The binder covers a sheet of strands on S-adenosylmethionine decarboxylase proenzyme, along with the adjoining loops. This surface mixes aromatic and aliphatic side chains with histidines and serines. The binder, a 63-residue miniprotein, lays two helices against it.

Target sequence: MASLGQHFLIEYYDCNPVILDDLEAIKEIMLTAAKKSGATILNNFLHKFSPQGVSGVVIIAESHLAIHTWPENNYAGADFFTCGTRVDPLIAYEYIKQQLECKYSNYIKLDRGKIEEIEKAAGHSSI

Starting binder: GPEEDFEEFLREFLRQIKEGKLTAAAAFEAAEALESMMYEFGFTSDVARDLIAELYEAIEEMS

Predicted complex (target, then binder):
Amino acid sequence: MASLGQHFLIEYYDCNPVILDDLEAIKEIMLTAAKKSGATILNNFLHKFSPQGVSGVVIIAESHLAIHTWPENNYAGADFFTCGTRVDPLIAYEYIKQQLECKYSNYIKLDRGKIEEIEKAAGHSSI
Amino acid sequence: GPEEDFEEFLREFLRQIKEGKLTAAAAFEAAEALESMMYEFGFTSDVARDLIAELYEAIEEMS
Repeated sequence: MASLGQHFLIEYYDCNPVILDDLEAIKEIMLTAAKKSGATILNNFLHKFSPQGVSGVVIIAESHLAIHTWPENNYAGADFFTCGTRVDPLIAYEYIKQQLECKYSNYIKLDRGKIEEIEKAAGHSSI
Repeated sequence: GPEEDFEEFLREFLRQIKEGKLTAAAAFEAAEALESMMYEFGFTSDVARDLIAELYEAIEEMS
């Protein structure tokens, strides 16, 4: 189904808490994941929380990749929003899984701006 | 400090939007993520909030 964009909502469970609390490691993992996925990286910002945890974003031409870590729960949540079809979010998903050394992960994919539905709405003015 | 670094990051993103580096849809979703992180980080100065508003205004002008 053709759509304007895709939003991947990602869960990483039972990760290495030392990595999850390492700002520079998380930064490098996210930048490399975005690059491997074929994204055009524009900038990034990451912040280390006290006493622990990292949150950050990589801005890409296709939109963004974000992560939030809870080292105390061995957990990270990520999201990857892309417009168009040039970027492969699953490459980033698998790379991050490997680098966080997590045991379990899953994702939900949401198609945004489904073209068929947009066209149906435009064509159904007489119903 | 980190809040000032975040403000400069927002200025660069605003510049990239105005240079056409992203589509309106891509920029809008990224701006929403940045707004959420602004509050998560606690970087809610008048400057940061004004920059977020400028992002949305610039994105609206793209359409």

All structures and outcomes here come from computational prediction and evaluation of the interface, not from measurement. Substitutions are always made in the binder, on the best design so far, called the working design.

Problem: Phe6 in the first helix rests on target Phe45, and Met37 in the second covers target Gly56 and Val57. What follows from Phe6 to Ala with Met37 to Ile?

Solution: The modelled interaction gets much weaker. Both positions keep their partners, but Phe9 loses target Val57 and Leu34 loses target Ile59. The missing ring or the branched isoleucine could be responsible.

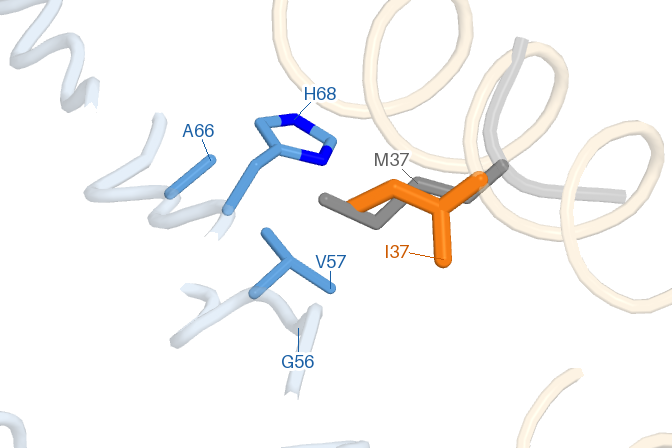
Met37 to Ile beside target Gly56 and Val57, with the old side chain gray, the new one orange and the target blue. Each close-up shows one of several predicted models, with close polar atoms joined by dashes; the description keeps to bonds found in a majority of the models.

Problem: Pro2 only grazes target Phe45 and His47, while Met37 lies over target Gly56 and Val57. How does Pro2 to Glu with Met37 to Phe fare?

Solution: The calculation favors it, and it becomes the working design. Glu2 hydrogen-bonds to target His47, and Phe37 extends its reach to target Ser55, Ala66 and His68. Either the polar bond or the broader packing could supply the gain.

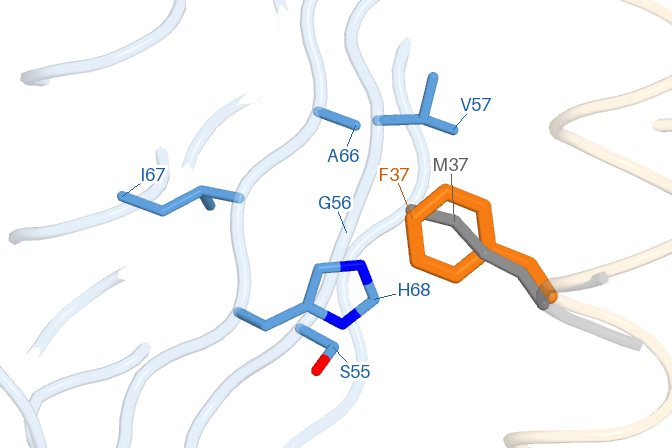
Met37 to Phe near target Ser55, Gly56, Val57, Ala66 and His68.

Problem: Phe9 spans target Asn43, Asn44, Phe45 and Ile59. Ala26 sits against target Glu62 and Ser63, its backbone hydrogen-bonded to the serine. What comes of Phe9 to Val with Ala26 to Leu?

Solution: This is expected to be a far weaker binder, and it cannot be placed reliably on the target. Valine may leave a gap, leucine may crowd the loop, or both.

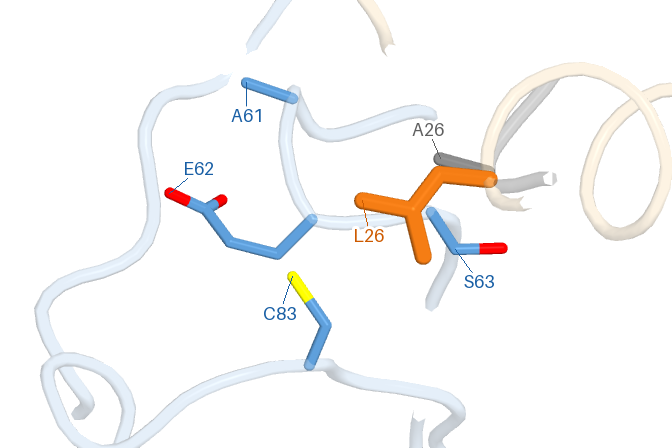
Ala26 to Leu by target Ala61, Glu62, Ser63 and Cys83.

Problem: Ala25, in the second helix, just brushes target Cys83. What does Ala25 to Tyr do?

Solution: The modelled interaction hardly changes, so alanine stays. The ring reaches target Leu4, Phe81 and Cys83, but these added contacts bring no evident benefit.

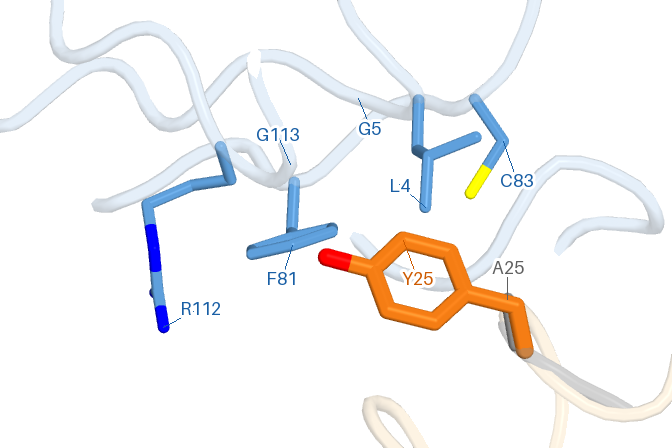
Ala25 to Tyr near target Leu4, Phe81 and Cys83.

Problem: Glu29, in the same helix, leans on target Phe81. How is Glu29 to Gly received?

Solution: It is disfavored by the calculation. Glycine gives up Phe81 and only skims target Ser63 and His64. Lost packing is a likely cause, and glycine also tends to destabilize helices.

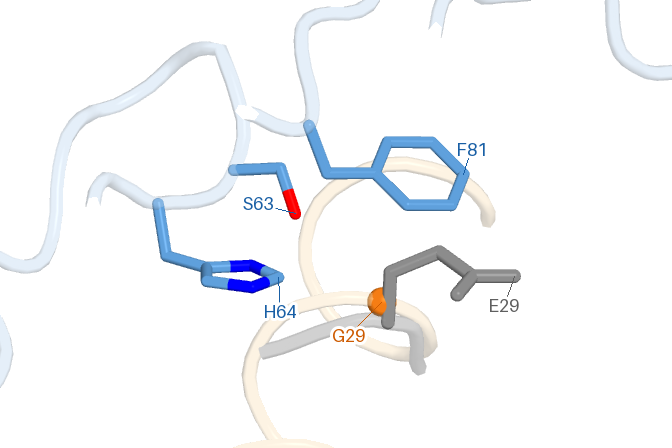
Glu29 to Gly beside target Ser63, His64 and Phe81.

Problem: Asp5, in the first helix, makes glancing contact with target Phe45. What is the effect of Asp5 to Glu?

Solution: Predicted binding is about the same, and aspartate is kept. The longer acid remains at the fringe of Phe45, which probably explains the indifference.

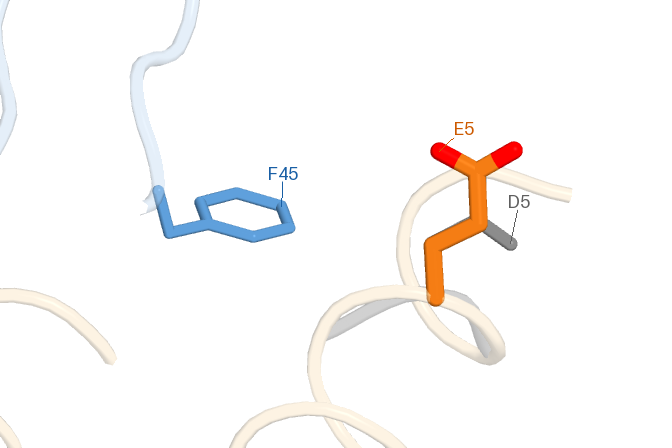
Asp5 to Glu next to target Phe45.

Problem: Leu22, in the loop between the helices, nestles against target Leu42 and Ala61. What happens with Leu22 to Lys?

Solution: The modelled interaction weakens sharply. Lysine still touches Leu42 and hydrogen-bonds to the backbone of target Ile60 and Ser63, but Ala30 loses its own backbone bond to Ser63. The new bonds probably fail to repay the cost of putting a charge in a greasy site.

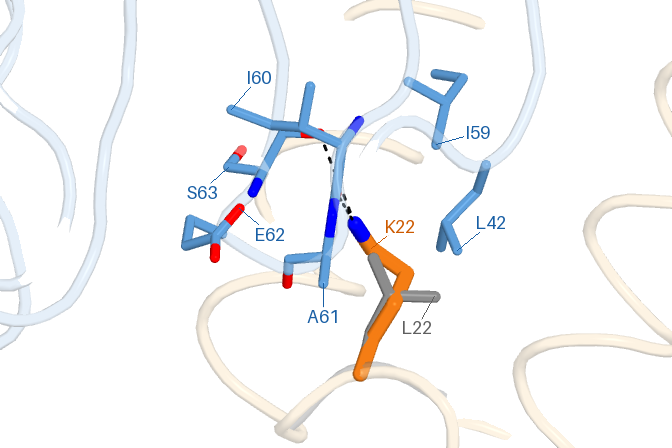
Leu22 to Lys among target Leu42, Ile60, Ala61 and Ser63.

Problem: Phe6 contacts target Phe45, and Gln16 hydrogen-bonds to the backbone of target Leu42. Where does Phe6 to Leu with Gln16 to Glu lead?

Solution: The calculation strongly disfavors the pair. Leu6 still meets Phe45, but binder Phe43 no longer does, and Glu16 touches Leu42 without the hydrogen bond. The smaller side chain at 6 and the new charge at 16 are both plausible causes.

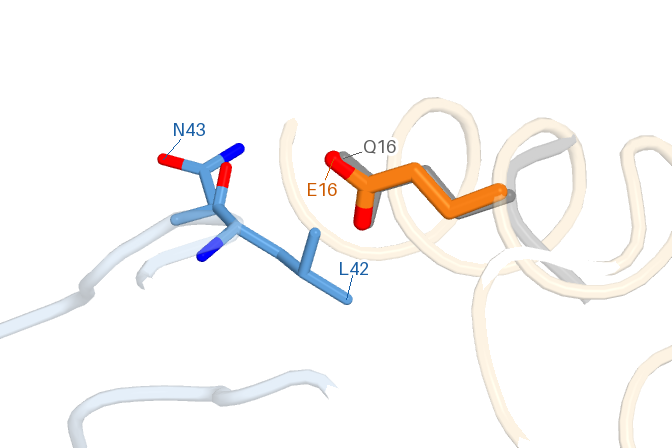
Gln16 to Glu beside target Leu42 and Asn43.

Problem: Asp5 is at the edge of target Phe45, and Ala26 is tucked against target Glu62 and Ser63. What about Asp5 to Val with Ala26 to Thr?

Solution: A much weaker binder is expected. Val5 settles on Phe45, while Thr26 bonds to the backbone of target Ala61 and touches Glu62 and Cys83, losing Ser63. That loss may matter, though the valine cannot be ruled out.

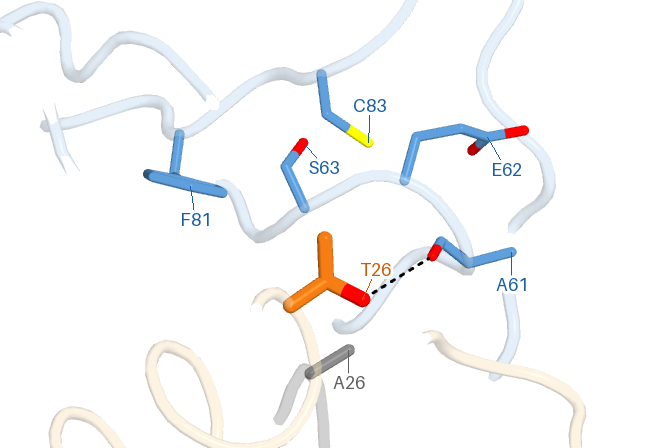
Ala26 to Thr near target Ala61, Glu62, Ser63 and Cys83.

Problem: Binder Phe43, in the loop after the second helix, lies on target Phe45. How does Phe43 to Arg turn out?

Solution: The modelled interaction gets weaker. Arginine finds no lasting partner, and binder Phe41 also slips off Phe45. The ring likely helped hold this nonpolar cluster together.

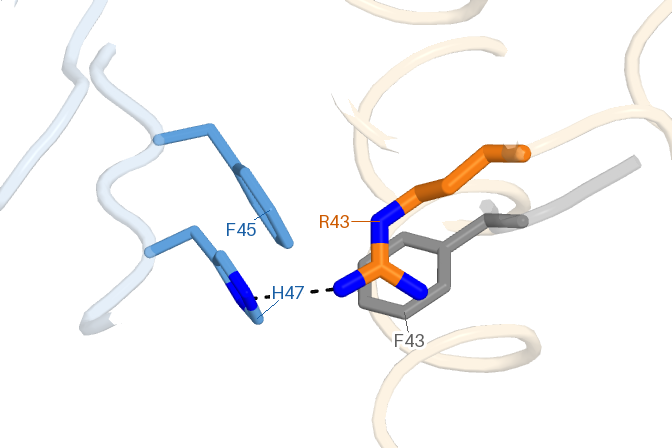
Binder Phe43 to Arg by target Phe45 and His47.

Problem: Leu22 fits against target Leu42 and Ala61. What results from Leu22 to Met?

Solution: The calculation has no real preference, so leucine remains. Methionine keeps both partners and adds target Ile59 and Ser63. Set beside lysine, it suggests that being nonpolar matters more here than exact shape.

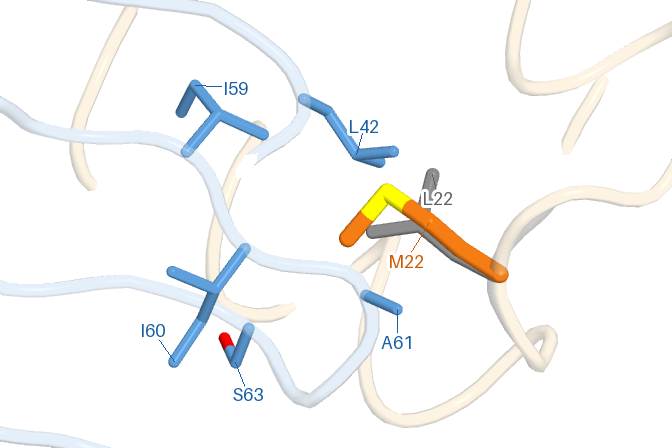
Leu22 to Met among target Leu42, Ile59, Ala61 and Ser63.

Problem: Phe37 spreads across target Ser55, Gly56, Val57, Ala66 and His68. What does Phe37 to Leu bring?

Solution: Expected binding stays level, and phenylalanine is retained. Leucine holds only Val57, which Phe9 now touches too. The ring's wider reach seems dispensable, hinting that Glu2 contributed to the earlier gain.

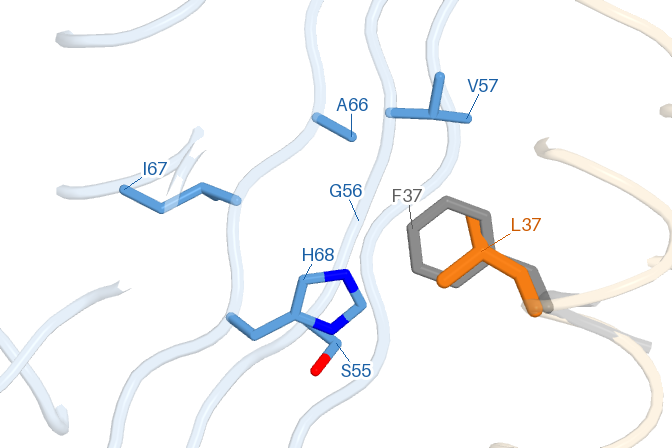
Phe37 to Leu near target Ser55, Gly56, Val57 and His68.

Problem: Glu29 rests against target Phe81. What follows from reversing its charge with Glu29 to Lys?

Solution: The modelled interaction is essentially unchanged, so glutamate stays. Lysine lies on Phe81 too. Given the glycine result, the carbon stem of the side chain probably counts for more than its charge.

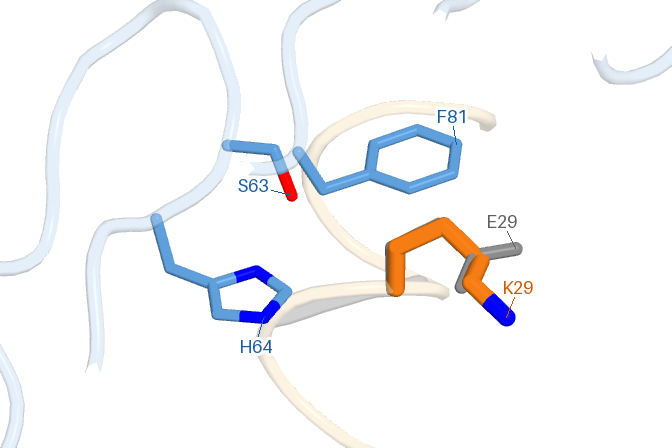
Glu29 to Lys beside target Ser63, His64 and Phe81.

Problem: Phe41, at the end of the second helix, touches target Phe45, His47, Phe49 and Ser55. How does Phe41 to Ile fare?

Solution: The modelled interaction gets stronger, making this the working design. Isoleucine keeps only His47, but elsewhere Ala26 gains target Cys83, Ala30 packs against target Ser63, and Leu34 reaches target Val57. A smaller side chain may let the whole helix seat better.

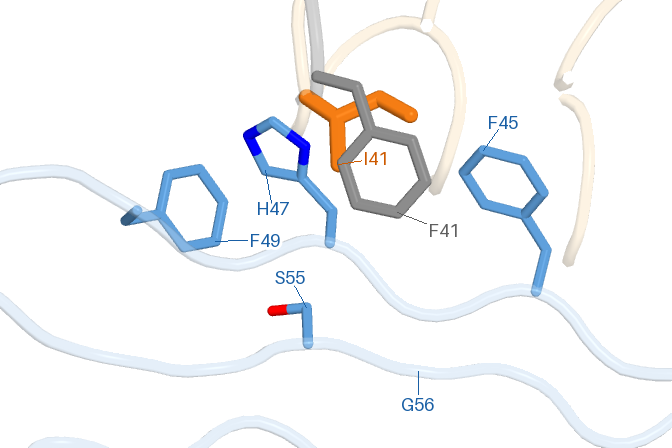
Phe41 to Ile near target Phe45, His47, Phe49 and Ser55.

Problem: Asp5 skims target Phe45, and Phe37 now covers target Phe45, Ser55, Gly56 and Val57. What comes of Asp5 to Phe with Phe37 to Asp?

Solution: The design is heavily disfavored by the calculation, which finds no dependable bound arrangement. Burying an acid against the sheet is a likely cause, although the new ring at 5 may share the blame.

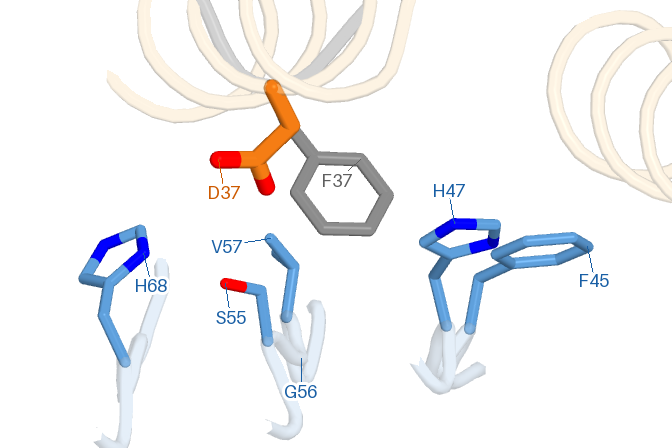
Phe37 to Asp, overlaid on the earlier design's pose, near target Phe45, Ser55, Gly56 and Val57.

Problem: Glu12 scarcely reaches target Asn43, while Gln16 touches target Leu42 and bonds to its backbone. What happens with Glu12 to Lys and Gln16 to Ser?

Solution: Predicted binding is much as before, and neither substitution is kept. Both new residues only brush those partners. The Gln16 hydrogen bond appears expendable, at least in this pairing.

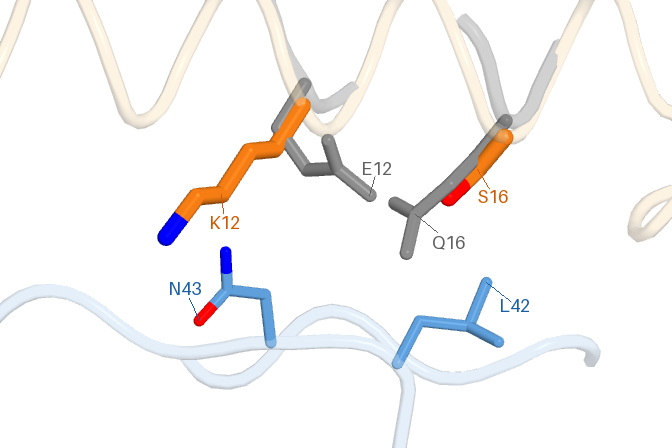
Gln16 to Ser and Glu12 to Lys beside target Leu42 and Asn43.

Problem: Ile41 sits on target His47. What is the effect of Ile41 to Asn?

Solution: This is expected to be a weaker binder. Asparagine touches His47 and target Phe49, but Glu40 loses both Phe49 and its hydrogen bond to target Ser55. A polar amide may disturb its neighbor where a compact nonpolar group does not.

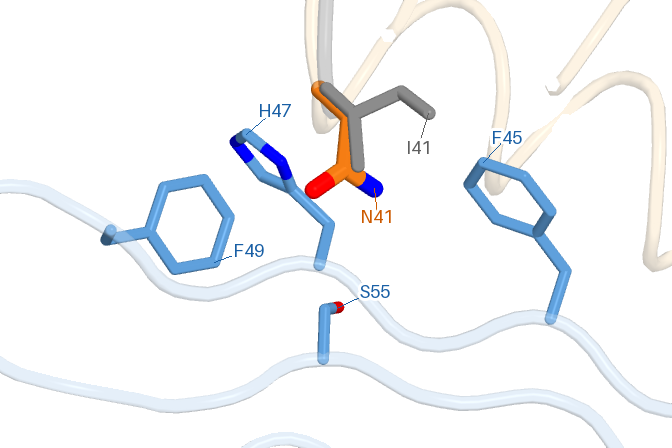
Ile41 to Asn near target His47, Phe49 and Ser55.

Problem: Ala25 lies just within reach of target Cys83. What does Ala25 to Met do?

Solution: The calculation is indifferent, and alanine stays. Methionine contacts target Leu4, Phe81, Cys83 and Arg112. As with tyrosine, this rim seems to accept bulk without rewarding it.

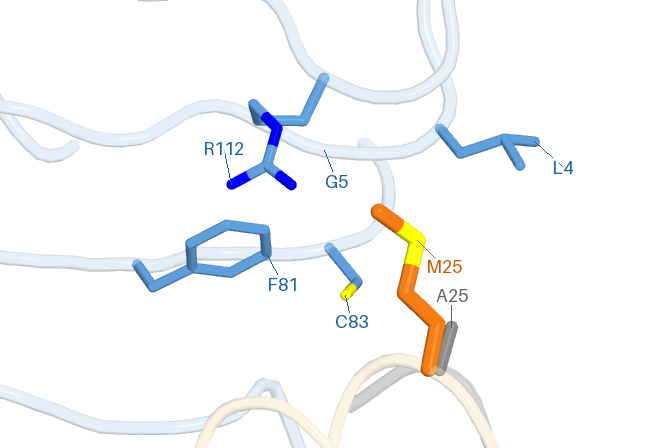
Ala25 to Met near target Leu4, Phe81, Cys83 and Arg112.

The best design overall carries Pro2 to Glu, Met37 to Phe and Phe41 to Ile. It is expected to be a stronger binder than the starting design, and its interface is predicted with confidence.

Final binder: GEEEDFEEFLREFLRQIKEGKLTAAAAFEAAEALESFMYEIGFTSDVARDLIAELYEAIEEMS

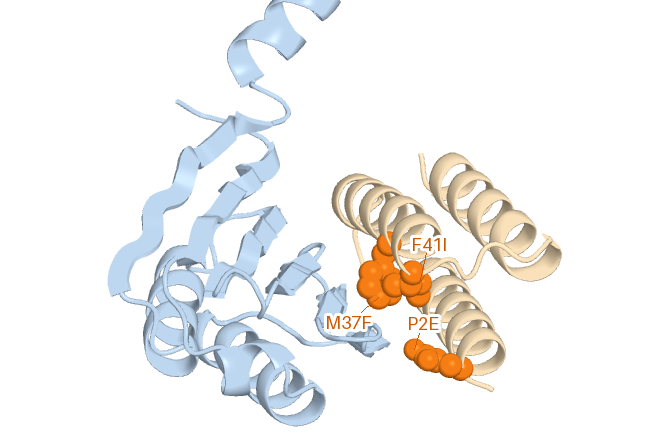
The whole final complex, with the target pale blue, the binder pale orange and side chains that differ from the start as orange spheres.

The predictions favor nonpolar cover for target Leu42, Phe45, Val57 and Ile59. On the binder, that means leucine or methionine at 22, phenylalanine or leucine at 37, and phenylalanine over arginine at 43. Isoleucine at 41, against target His47, is preferred to both phenylalanine and asparagine. Position 29 needs a side chain that can rest on target Phe81, with either charge accepted.

Phe6, Phe9 and the small Ala26 are best kept, though they were replaced only in paired substitutions. In the final model, Glu2 hydrogen-bonds to target His47, and Glu40 to target Ser55 and His68, but neither residue was tested alone. The calculations argue against charge at 22 or 43, probably also at 37, and against glycine at 29. Extra bulk at 25 brings no predicted gain.